# A nanobody against a SWIM-type domain protein, side chain by side chain

Our target is a SWIM-type domain-containing protein from Caldivirga: MVELSTNEEYAEKMRSFLMQLSNKLNVSLNWVIDIYYWLSDNVKAREFQLEDEANRPTRAEIIRIFDDGKGVVGVRLRFSSDSRRNEYYYTTVGKYGAKCTCERNMINGKVCKHIVAGLILMNVINVLKYGRVINLDEFRWLSEGGKGDLREDS

Our binder is a nanobody, which starts from this sequence: EVQLVESGGGLVQPGGSLRLSCAASGRISSIFFMAWYRQAPGKGRELVAGIFQTDNKLYADSVKGRFTISRDNAKNTLYLQMNSLRPEDTAVYYCVAGKRGSGGGFSSLLSFGLYWGQGTLVTVSS

Let's look at the site, numbering each chain sequentially rather than by an antibody scheme. The target's helices offer nonpolar surface at Tyr10, Met14, Tyr36, Val124, Ile125 and Leu128, along with the charges of Asp34, Asp41 and Lys44. A target strand adds Ile62 and Ile65, and a loop adds Glu47 and Phe48.

All the structures and binding effects here are computed, not measured, and may be mistaken. Each design adds mutations to the best nanobody so far, which we call the template.

## CDR2 and the end of CDR3

We begin with p.Thr54Ser/p.Leu58His, which is predicted to bind worse. In the template, Thr54 rests against target Val43 and Leu58 against target Ile125. Serine lacks a methyl group and histidine is more polar than leucine, so either could erode a nonpolar contact. That is an inference, since this design has no reliable modelled position.

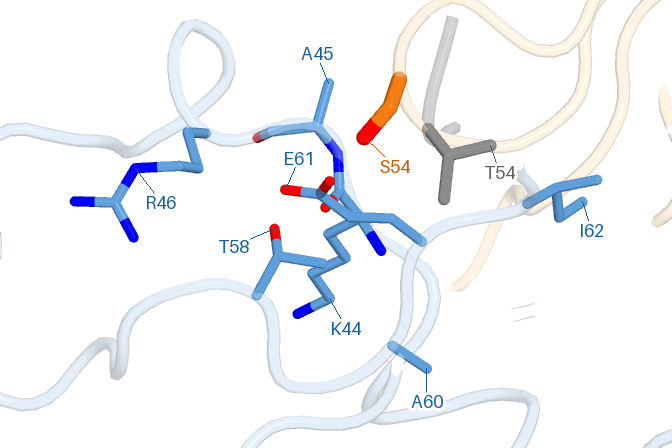
Here p.Thr54Ser is laid onto the template's pose, with the old side chain gray, the new one orange, and target residues including Lys44, Glu61 and Ile62 blue. Each close-up shows one of several predicted models, with close polar atoms joined by dashes; the description keeps to bonds found in a majority of the models.

The pair p.Thr54Lys/p.Leu114Tyr also ranks worse. The template's Leu114 lies against target Tyr10 and Leu128, while its backbone hydrogen-bonds to target Asn7. Tyrosine may be too bulky there, or a charged Lys54 may suit target Val43 poorly. The new complex is too uncertain to tell us.

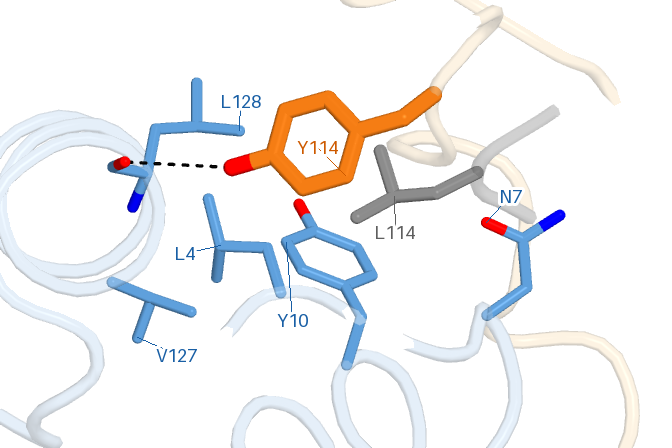
The mutation p.Leu114Tyr appears with target Asn7, Tyr10 and Leu128.

With p.Phe52Met/p.Phe112Val, predicted binding hardly changes, and we keep the template. Phe52 lies against target Ile62 and Ile125, whereas methionine only grazes target Ile62, Leu121 and Val124. Val112 keeps the contact with target Tyr10 but loses target Met14. Apparently neither ring is indispensable in this arrangement.

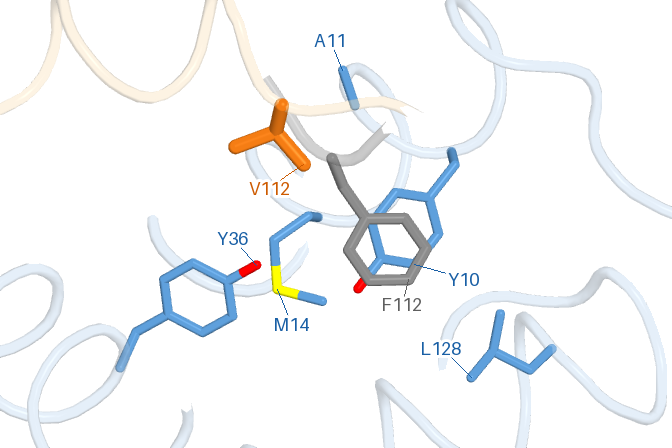
We see p.Phe112Val among target Tyr10, Met14 and Tyr36.

By the model, p.Leu58Val/p.Phe112Ile is less likely to bind. We have no trustworthy structure to show what becomes of Leu58's contact with target Ile125, or Phe112's with target Tyr10 and Met14. Because a similar side chain at 112 is tolerated in the previous design, suspicion falls on Val58, which may be too short to reach its partner.

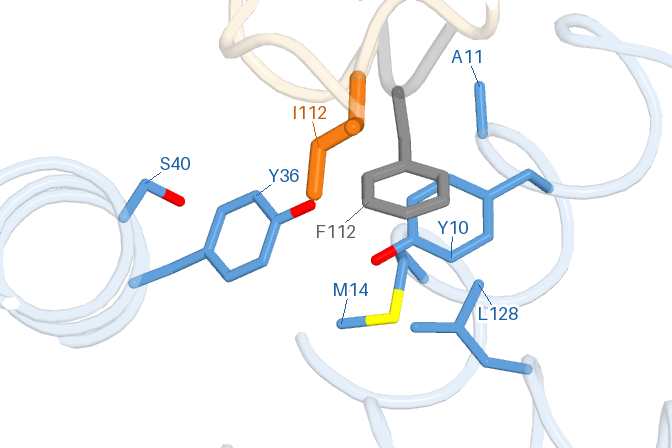
Target Tyr10, Met14, Tyr36 and Leu128 surround p.Phe112Ile.

## The target's strand and acidic helix

Next, p.Asn56Phe/p.Phe106Arg is predicted to strengthen binding, and it becomes the template. Asn56 touches target Ile62, and phenylalanine extends that contact to target Ile65, a good chemical match. Meanwhile, position 106 gives up packing against target Arg15, Met19, Leu29 and Ile33, and the arginine meets target Asn30 and forms a salt bridge with target Asp34. Either mutation, or both, could supply the gain.

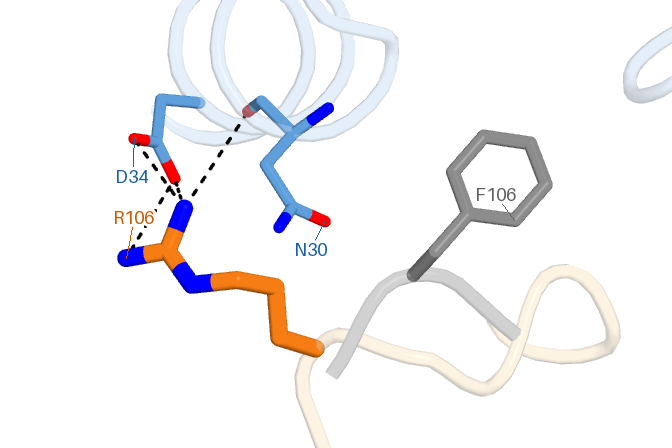
With the old binder laid onto the new pose, p.Phe106Arg is shown beside target Asn30 and Asp34.

Adding p.Gln53Trp/p.Tyr59Asp leaves the ranking about level, so neither mutation is kept. Gln53 contacts target Lys44 and Ala45, while tryptophan instead covers target Val43, Glu61 and Ile62. The binder's Thr54 loses target Val43, so this may be an even trade. Position 59 merely brushes target Lys129 with either side chain.

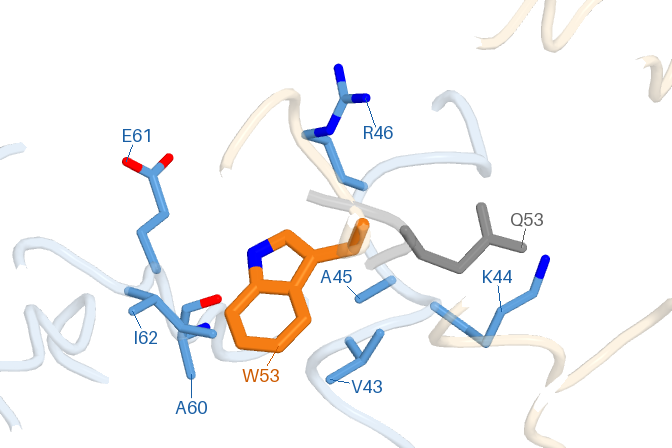
This view places p.Gln53Trp near target Val43, Lys44, Glu61 and Ile62.

The design p.Gln53Ile/p.Arg100Phe is predicted to bind far worse. The template's Arg100 lies against target Tyr37 and pairs with target Asp41, a salt bridge phenylalanine cannot make. Isoleucine also replaces a polar group beside target Lys44. Rigid, greasy side chains may fit these spots badly, although the model cannot place this binder with any certainty.

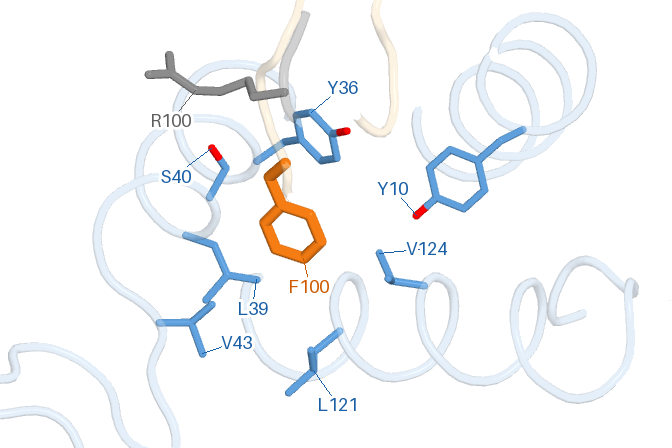
Around p.Arg100Phe we see target Tyr36, Leu39, Ser40 and Val43.

## Around target Val43, Tyr10 and Leu128

For p.Thr54Asn/p.Phe112Gly, the prediction is essentially unchanged, and the template stays. Asn54 only skims target Val43, where threonine sits snugly. Glycine gives up the ring's contacts with target Met14, Leu18 and Tyr36. The binder's Tyr59 gains a backbone hydrogen bond to target Lys129, but other contacts disappear. The contacts do not explain why the cost is so small.

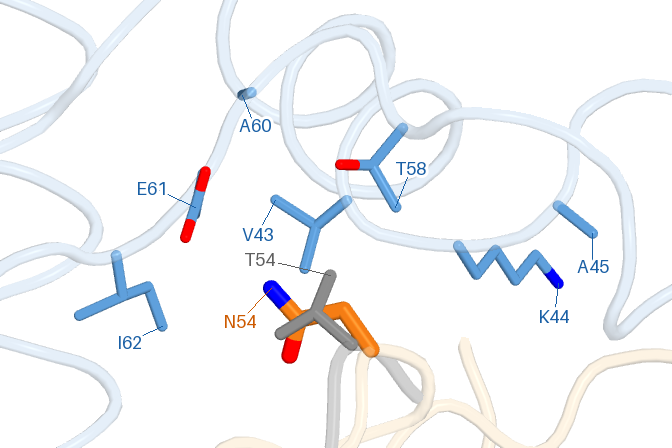
The mutation p.Thr54Asn is drawn with target Val43, Glu61 and Ile62.

Now take p.Phe33Arg/p.Leu109Thr, which is predicted to diminish binding sharply. Phe33, in CDR1, presses on target Leu128, whereas Leu109 has only a glancing contact with target Arg15 and Ile33. A charge against that leucine seems the likelier problem, but no dependable complex emerges to confirm it.

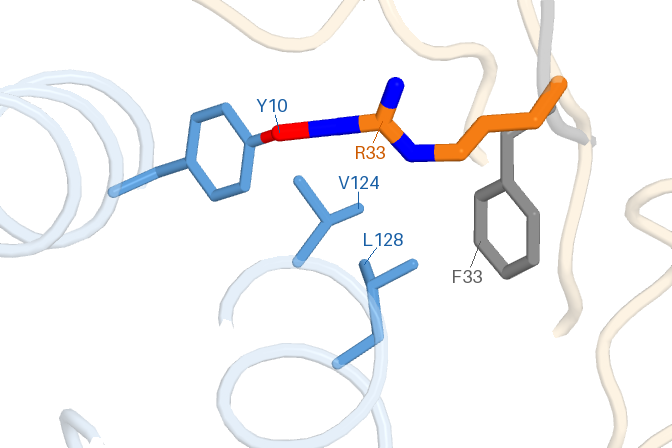
Target Tyr10, Val124 and Leu128 frame p.Phe33Arg.

The combination p.Phe33Val/p.Thr54Tyr ranks alongside the template and is not carried forward. Valine still reaches target Leu128, suggesting that position 33 needs nonpolar character more than a ring. Tyr54 lies against target Arg46 instead of Val43. Elsewhere, the binder's Gln53 loses its packing, while its Phe32 gains target Val124 and its Arg100 gains target Tyr36.

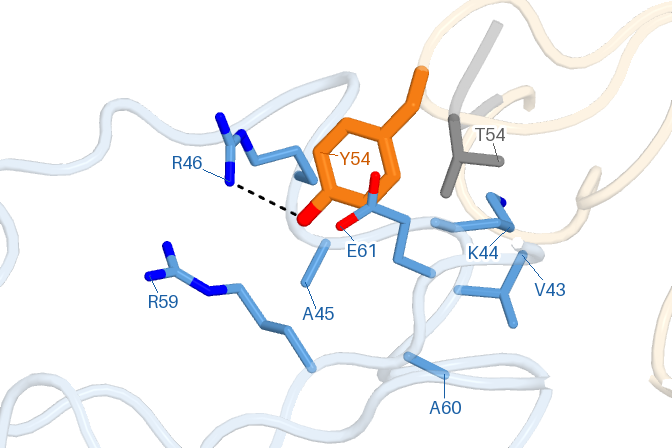
We see p.Thr54Tyr beside target Val43, Lys44 and Arg46.

With p.Phe56Ser/p.Leu114Val, the nanobody is far less likely to bind, by the model. A small, polar serine probably cannot span target Ile62 and Ile65 as Phe56 does, and valine shortens the side chain resting on target Tyr10. Both mutations remove nonpolar surface, but the new binding geometry is unresolved and we cannot divide the blame.

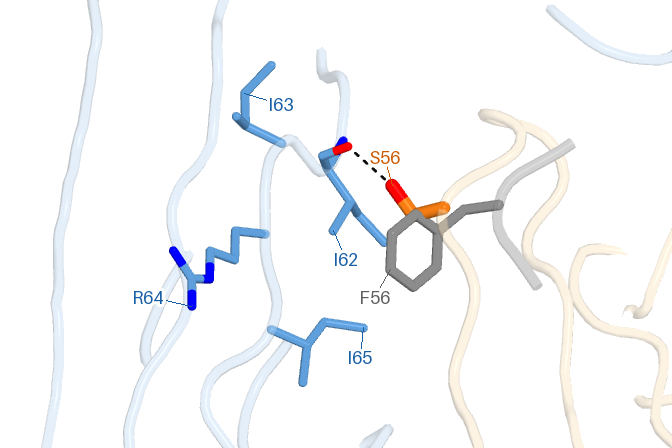
Here p.Phe56Ser appears with target Ile62, Arg64 and Ile65.

## The target helix from Tyr36 to Lys44

The design p.Gln53Ser/p.Arg100Gly is predicted to boost binding greatly, and it becomes the template. Ser53 gives up target Lys44 and Ala45 and just grazes target Glu47, while Gly100 loses the salt bridge to target Asp41. But the binder shifts, and CDR1 gains contacts: Ser29 makes a backbone hydrogen bond to target Lys44, Ile31 meets target Phe48, and Phe32 meets target Tyr36. Trimming one or both side chains plausibly lets the loops settle into a better fit.

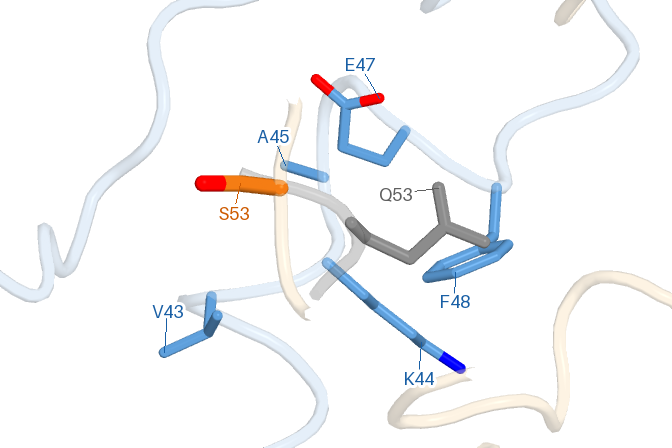
The mutation p.Gln53Ser is shown with target Lys44, Glu47 and Phe48.

Against this template, p.Gly100Arg/p.Phe112Tyr ranks far worse. Arginine recovers the bridge to target Asp41 but sits near the like charge of target Lys44. Tyr112 leaves target Ala11, Met14, Leu18 and Ile33, lying against target Tyr36, Tyr37 and Ser40. The binder moves, and although its Ser53 gains hydrogen bonds, its Ile31 and Phe32 lose packing. This fits a need for room at 100, though the added hydroxyl at 112 may also contribute.

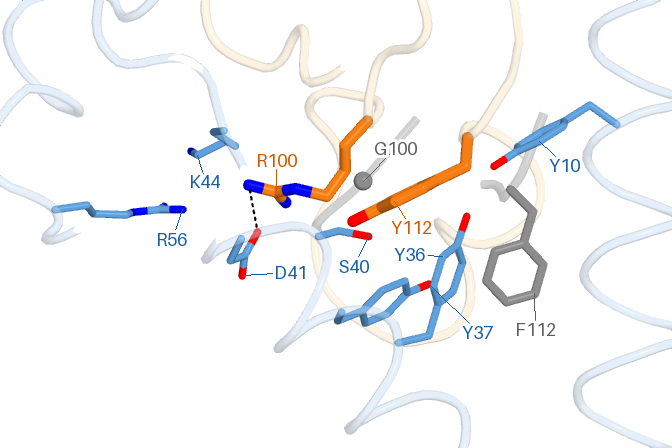
Both p.Gly100Arg and p.Phe112Tyr appear with target Tyr36, Tyr37, Asp41 and Lys44.

Introducing p.Ser30Asp/p.Gly101Trp is predicted to weaken binding severely. Gly101 makes a backbone hydrogen bond to target Ser40, whereas tryptophan spreads over target Tyr36, Leu39, Ser40 and Val124. The binder shifts, its Phe32 loses target Tyr36 and Leu39, and its Ser29 loses the bond to target Lys44. Tryptophan thus seems to compete with CDR1 for the same surface. Asp30, faintly touching target Lys44 and Glu47, may also play a part.

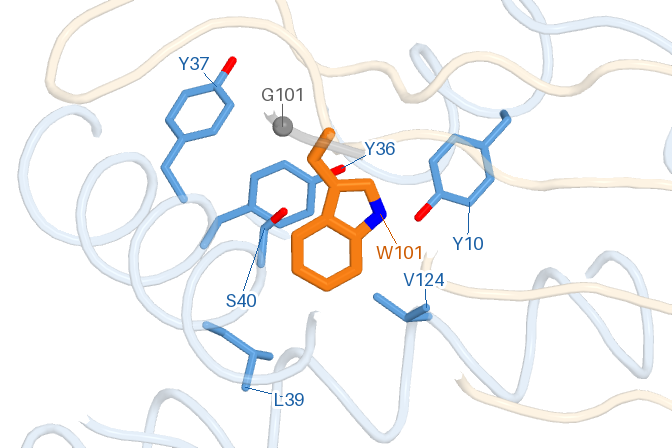
With the old binder laid onto the new pose, p.Gly101Trp is seen among target Tyr36, Leu39, Ser40 and Val124.

The mutations p.Gly103Ser/p.Ser107Leu make little difference to predicted binding, and the template stands. Position 103 trades a faint contact with target Asp41 for one with target Tyr37. Ser107 rests on that tyrosine, while leucine only brushes it and target Ile33. Hydrogen bonds from the binder's Thr54 and Arg71 to target Glu47 vanish at no evident cost.

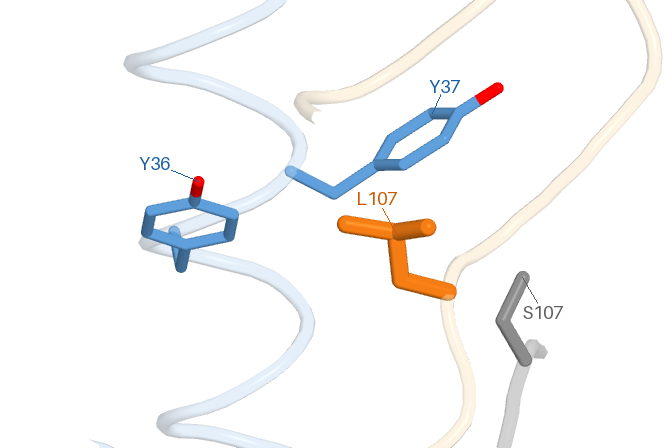
Target Tyr36 and Tyr37 are drawn beside p.Ser107Leu.

## The whole interface

The best design overall carries p.Gln53Ser/p.Asn56Phe/p.Arg100Gly/p.Phe106Arg. It is predicted to bind far better than the start, with a confidently modelled interface.

Here is its sequence: EVQLVESGGGLVQPGGSLRLSCAASGRISSIFFMAWYRQAPGKGRELVAGIFSTDFKLYADSVKGRFTISRDNAKNTLYLQMNSLRPEDTAVYYCVAGKGGSGGGRSSLLSFGLYWGQGTLVTVSS

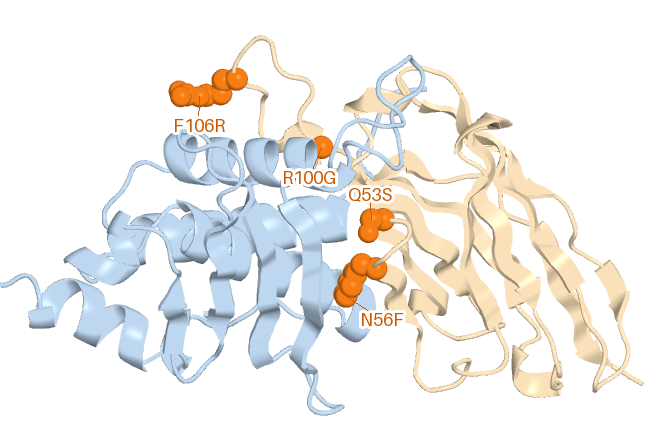
The final complex shows the target in pale blue and the binder in pale orange, with side chains that differ from the start as orange spheres.

So what does this target want? Every mutation comes paired with another, so our reading of single positions is an inference. The predictions favor nonpolar binder side chains on the target's nonpolar patches: Phe56 on Ile62 and Ile65, Leu58 on Ile125, Leu114 on Tyr10, and phenylalanine or valine at 33 on Leu128. They also favor the design with Arg106 facing target Asp34.

Along the target helix bearing Tyr36, the predictions favor glycines at binder positions 100 and 101, with serine at 53, apparently leaving room for the binder's Ser29, Ile31 and Phe32 to engage. Binder positions 54 and 112 tolerate some variety in earlier templates, though Phe112 covers a broad nonpolar patch in the final one.

What the predictions advise against is bulk at 100 or 101, a positive charge at 33, shorter or more polar side chains at 56, 58 and 114, and keeping a salt bridge at the expense of the overall fit.